# Redesigning a minibinder against a NarL/FixJ family response regulator

The target is a DNA-binding response regulator of the NarL/FixJ family, from the Rhizobium/Agrobacterium group; the sequence may cover just one domain. Its site is a largely hydrophobic patch of helix, strand and loop, with acidic residues along the edge.

Target: MQINDFFYLLEKKILIMDGHEGVCDASKRQFALSGVSIIGPVASVKDVSRAVSFHEPDAVIIDIRADDCDIVEIADRLDNLKIPFVFAAISTNKRDFVREGFNLNGDVAELRKITRALFLNAVSDVIP

Starting binder, 81 residues: PSEIERLEEEAIGNLFAAISRKLEHPGDPEARALYREGLELLADVMKVRKRIRAAGEPDPEAERALRRLEREARAFRRRVQ

Folding the sequences together gives this model.
Amino acid sequence: MQINDFFYLLEKKILIMDGHEGVCDASKRQFALSGVSIIGPVASVKDVSRAVSFHEPDAVIIDIRADDCDIVEIADRLDNLKIPFVFAAISTNKRDFVREGFNLNGDVAELRKITRALFLNAVSDVIP
Amino acid sequence: PSEIERLEEEAIGNLFAAISRKLEHPGDPEARALYREGLELLADVMKVRKRIRAAGEPDPEAERALRRLEREARAFRRRVQ
Repeated sequence: MQINDFFYLLEKKILIMDGHEGVCDASKRQFALSGVSIIGPVASVKDVSRAVSFHEPDAVIIDIRADDCDIVEIADRLDNLKIPFVFAAISTNKRDFVREGFNLNGDVAELRKITRALFLNAVSDVIP
Repeated sequence: PSEIERLEEEAIGNLFAAISRKLEHPGDPEARALYREGLELLADVMKVRKRIRAAGEPDPEAERALRRLEREARAFRRRVQ
């Protein structure tokens, strides 16, 4: 593993909201190799809110297909807390669902897009 | 997959793509406003989807709402591309 690709993940805590398929083994392996602690997965916005308060994650990944209509509420809370987050298609299959979006599906290049968006913002730490 | 399921997937996919592009610029107030607009559309799609699946039988009003939301999702994605 090239240390420069994922060095920024060391000791990060990432909360995952996933009500369905779970994170595939390849993604779990890459997180473990990068020194990331995974919180969850949790299945509901209420459980996300509780986990955020209790664990203070460094970032959140929300399954875009989570079956919970309160996603606006959790996004607002994460914004107010300045906790970076993305919506991603969480899958055990490398199917090409959305080329312009985030996919947590076992493909390392897709994982890199997610983790760069969460932690390596081009204007990182800039608050408008 | 049924026609309704296809519409759900198309609406979700278009909104997912648009929302994800705006999340790449989290500090930009204009991008944040578009992100919130997209998120509200997604919440509406999820609400209609939940209603359709809970009904256990055809629900023409909810299906009509889904078709409208699918069109809005496509239009929104074009706006933010």

The binder initially meets this patch with helices 1 and 2. All structures here are computed, and each effect reflects a prediction model's interface score, not a measurement. Each variant makes one swap in the working design, the best binder so far, and is compared with it.

1. L39V, in helix 2, is predicted to be harmful. The leucine rests against target V72 and F87, and with valine the model cannot place the binder reliably. The shorter, β-branched side chain probably fails to reach that hydrophobic surface, so L39 stays.

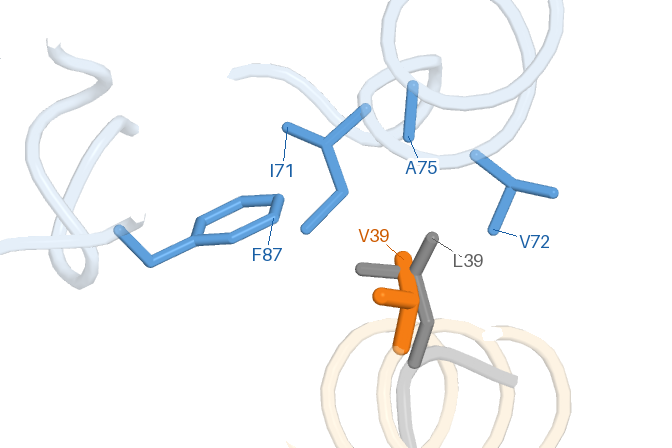
L39V near target I71, V72, A75 and F87, with the old side chain gray, the new one orange and target residues blue. Only one of the repeated predictions is pictured each time, with dashes for its possible hydrogen bonds; the discussion ignores those that don't recur across predictions.

2. R77M, in helix 3, is predicted to be harmless. Arginine and methionine both only graze target E100, so the charge seems to add little in this pose. With nothing gained, R77 remains.

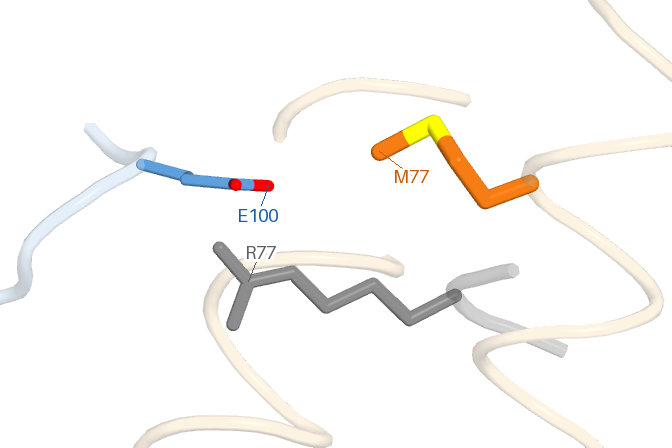
R77M beside target E100.

3. F16L, in helix 1, leaves the score about level. The ring touches target I64, F87, A88, A89, V98, G101 and F102, whereas leucine keeps only F87. Binder L39, M46 and R49 pick up target A75, I64 and R65 respectively, which may compensate. The swap is not kept.

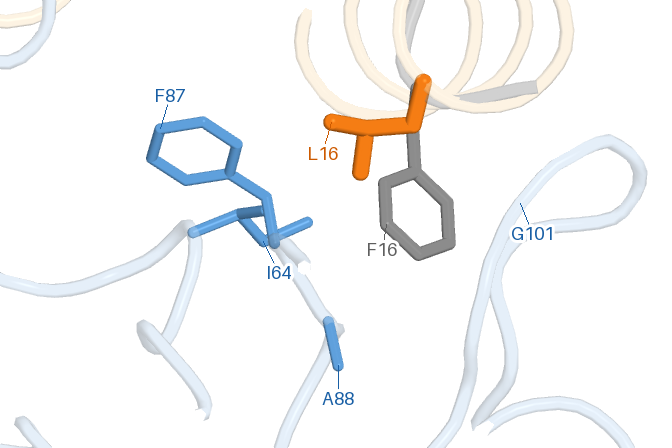
F16L with target I64, F87, A88 and G101, the old binder laid onto the new pose.

4. E40V, in helix 2, is superior by the score and enters the working design. Either side chain merely brushes target V72, though binder E24 gains contact with target F102. Removing a negative charge near an acidic target helix may help, but the local contacts do not explain the gain.

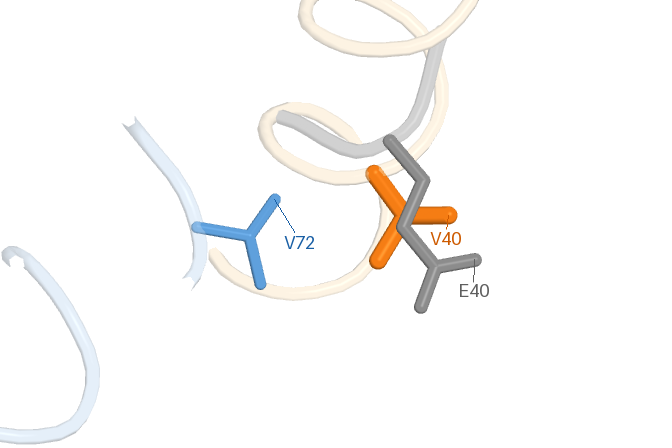
E40V beside target V72.

5. L42V, in helix 2, is inferior by the score and is dropped. Valine still meets target I71, and binder M46 joins it there, but binder F16 loses target A88, A89 and V98. Shortening this side chain seems to alter how the neighboring helix sits.

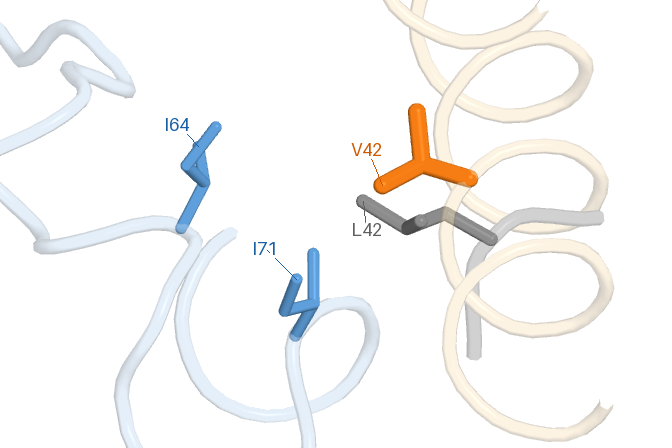
L42V with target I64 and I71.

6. A43S, in helix 2, is predicted to be harmless. Alanine lightly touches target C69, I71 and V72, while serine hydrogen-bonds to the C69 backbone. Binder F16, S20 and E24 lose contact with target A89, G101 and F102 respectively, perhaps canceling the benefit. Alanine stays.

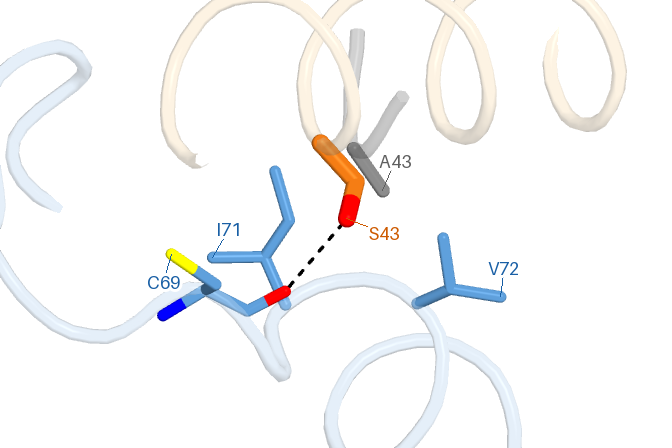
A43S with target C69, I71 and V72.

7. R49K, in helix 2, is far superior by the score and is carried forward. Both residues form a salt bridge with target D67, but the binder repositions. Its E9 now pairs with target R65 and its I12 meets target I64, although its E8 comes near the like-charged D67 and helix 1 gives up target A89, E100 and G101. The gain probably comes from this new seating, since the charge is unchanged.

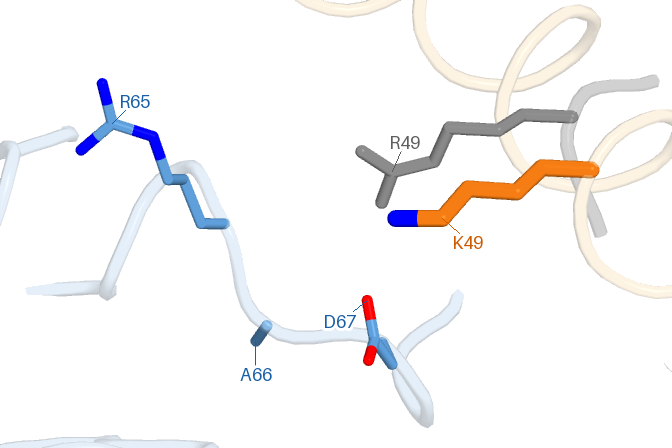
R49K with target R65, A66 and D67.

8. A17V, in helix 1, is predicted to be very harmful and is discarded. Alanine skims target E100, and valine also skims V98. The binder moves, losing its E9 bridge to target R65 and its L39 contact with target I71, while its S20 gains target F102 and its R77 pairs with E100. A branched side chain beside this loop may force a poorer fit.

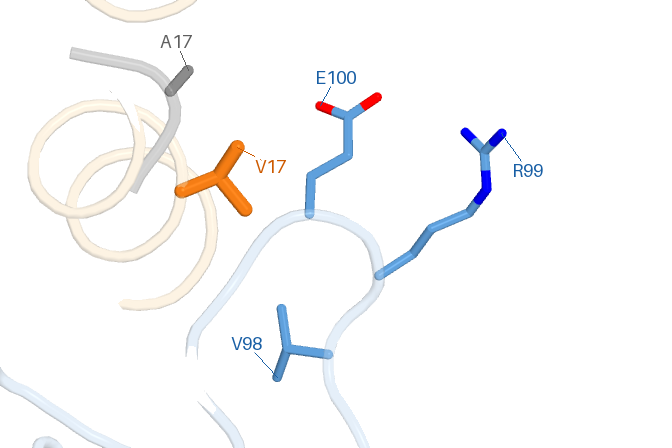
A17V with target V98, R99 and E100.

9. K49L is inferior by the score, so lysine stays. Leucine cannot pair with target D67 and finds no lasting partner, and the bridge from binder E9 to target R65 also disappears. This pose appears to depend on a positive charge at 49, even though losing it also separates binder E8 from D67.

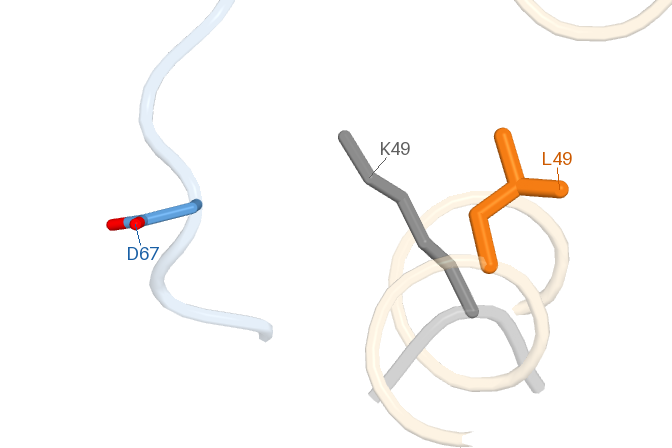
K49L beside target D67.

10. F16A is predicted to be very helpful and joins the working design. The ring lies against target I64, F87, V98 and G101; alanine sits against G101 and F102, and the binder resettles. Its L15 takes over target F87, and its E9 meets target V98 and hydrogen-bonds to the R99 backbone. The salt bridges to target R65 and D67 go, as does binder E8's approach to D67. Leucine brought no such gain in an earlier background, so it may take a very small residue to let helix 1 settle here.

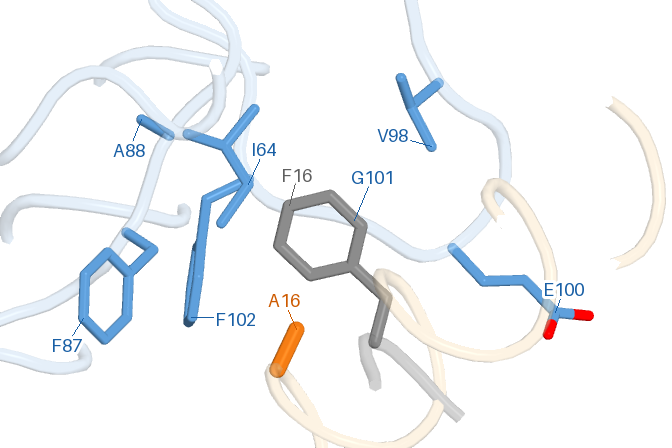
F16A with target I64, F87, A88, V98, E100, G101 and F102.

11. R32V, in helix 2, is predicted to be harmless but is not adopted. Arginine lies against target D79 and forms a salt bridge with it, while valine makes no consistent contact. Binder K22, Y35 and R36 also engage D79 in the working design, which may make R32 dispensable.

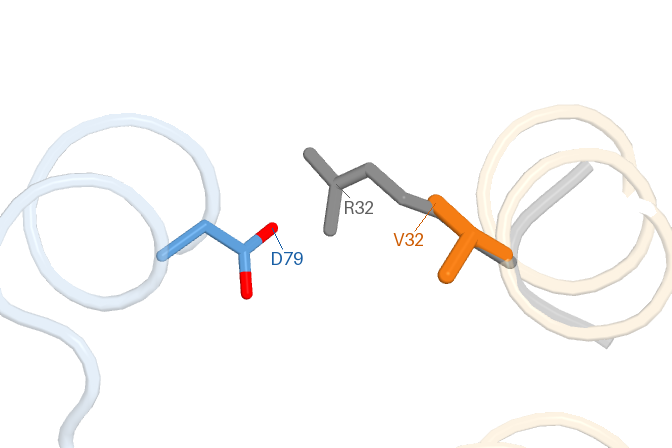
R32V beside target D79.

12. K50R, in helix 2, comes out about even by the score. Lysine only just reaches target D68, and arginine holds no partner. The position seems peripheral, and K50 remains.

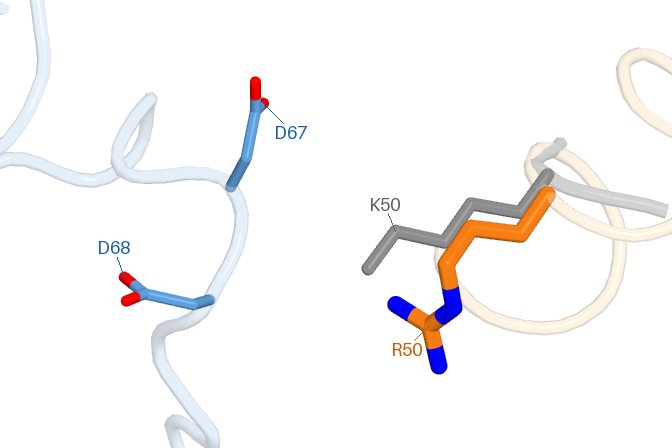
K50R with target D67 and D68.

13. A16I is far inferior by the score and is rejected. Alanine fits against target G101 and F102, but isoleucine leaves the binder's placement uncertain. The new pose probably has no room for a bulky, β-branched residue, even though earlier arrangements accommodated phenylalanine and leucine.

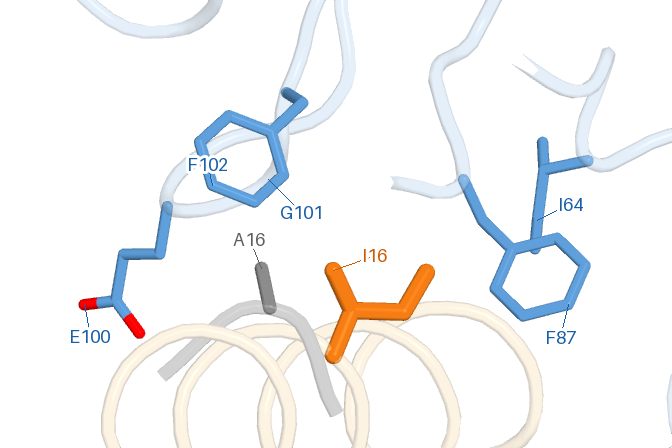
A16I with target I64, F87, E100, G101 and F102, the variant laid onto the earlier design's pose.

14. S20V, in helix 1, is predicted to be harmless. Serine is at the fringe of target F102 and A117; valine meets F102 more fully, but binder A16 loses target G101. It looks like an even trade, and serine is retained.

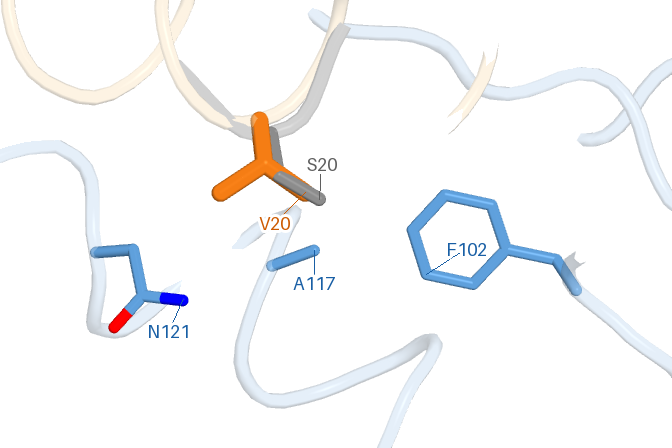
S20V with target F102, A117 and N121.

15. K47R, in helix 2, makes no real difference to the score. Neither side chain keeps in contact with the target, consistent with a position outside the interface. K47 stays.

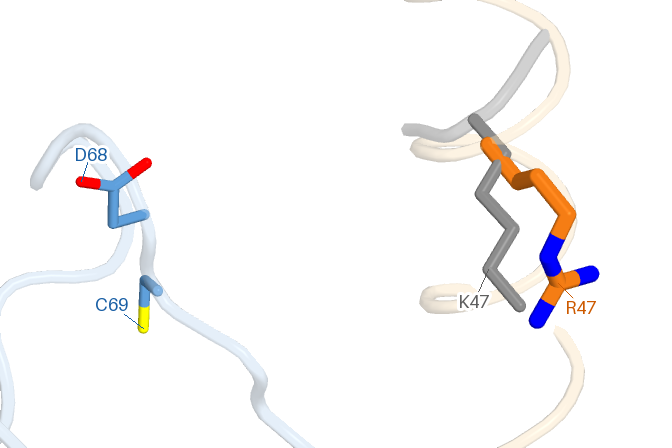
K47R with target D68 and C69.

16. L23S, in helix 1, is predicted to be harmful and is not kept. Leucine nestles against target P84, A117 and N121, while serine only grazes F102. The binder slides, so its I12 and L15 gain target R65 and I64, but its E8 nears target D67 again, its E9 and I12 leave target V98, and the hydrogen bond to target R99 breaks. Leucine probably anchors this end of the helix.

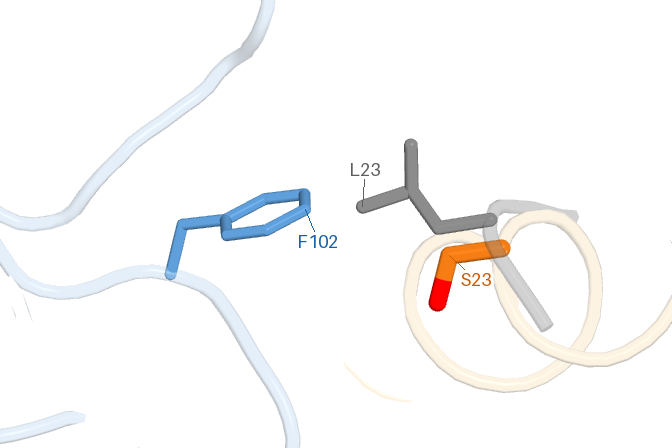
L23S with target F102, the old binder laid onto the new pose.

17. L23P is far inferior by the score, and leucine stays. Proline keeps none of its contacts, and the displaced binder again loses target V98 and R99. New links from binder E9, S20 and K22 to target R65, F102 and the F85 backbone respectively do not make up for this. Proline also lacks a backbone NH and may distort the helix, which could explain why it fares worse than serine.

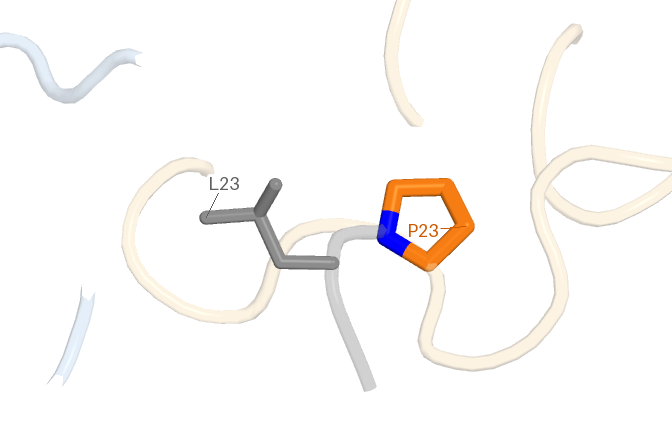
L23P, the old binder laid onto the new pose, with no target residue close enough to draw.

The best design overall carries E40V, R49K and F16A. It is far superior to the start by the score, and its interface is predicted with confidence.

Final binder: PSEIERLEEEAIGNLAAAISRKLEHPGDPEARALYREGLVLLADVMKVKKRIRAAGEPDPEAERALRRLEREARAFRRRVQ

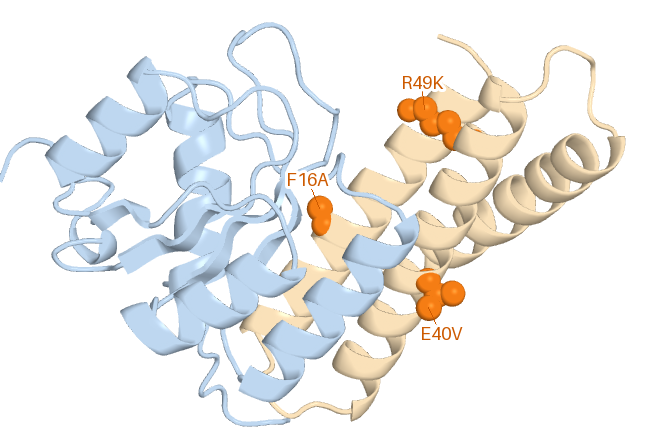
The final complex, target pale blue and binder pale orange, with side chains that differ from the start as orange spheres.

The predictions favor a binder that lays two helices across the hydrophobic patch. Leucine is preferred at binder 39, against target I71, V72, A75 and F87; at 42, against target I64 and I71; and at 23, against target P84, A117 and N121. Binder I12, L15, I19 and M46 extend this nonpolar surface, though they were not varied. Beside the target loop from V98 to F102, alanine is favored at binder 16 and 17, in a pose where binder E9 reaches the R99 backbone.

At the edge, binder K22, R32, Y35 and R36 meet target D79, with R36 also reaching D76, although R32 alone appears expendable. Valine is favored over glutamate at binder 40. Lysine is favored at 49, but that preference was seen before its bridge to target D67 was lost. The swaps tried at binder 20, 43, 47, 50 and 77 matter little. The predictions argue against shortening the anchoring leucines, placing β-branched residues at binder 16 or 17, and putting proline at 23.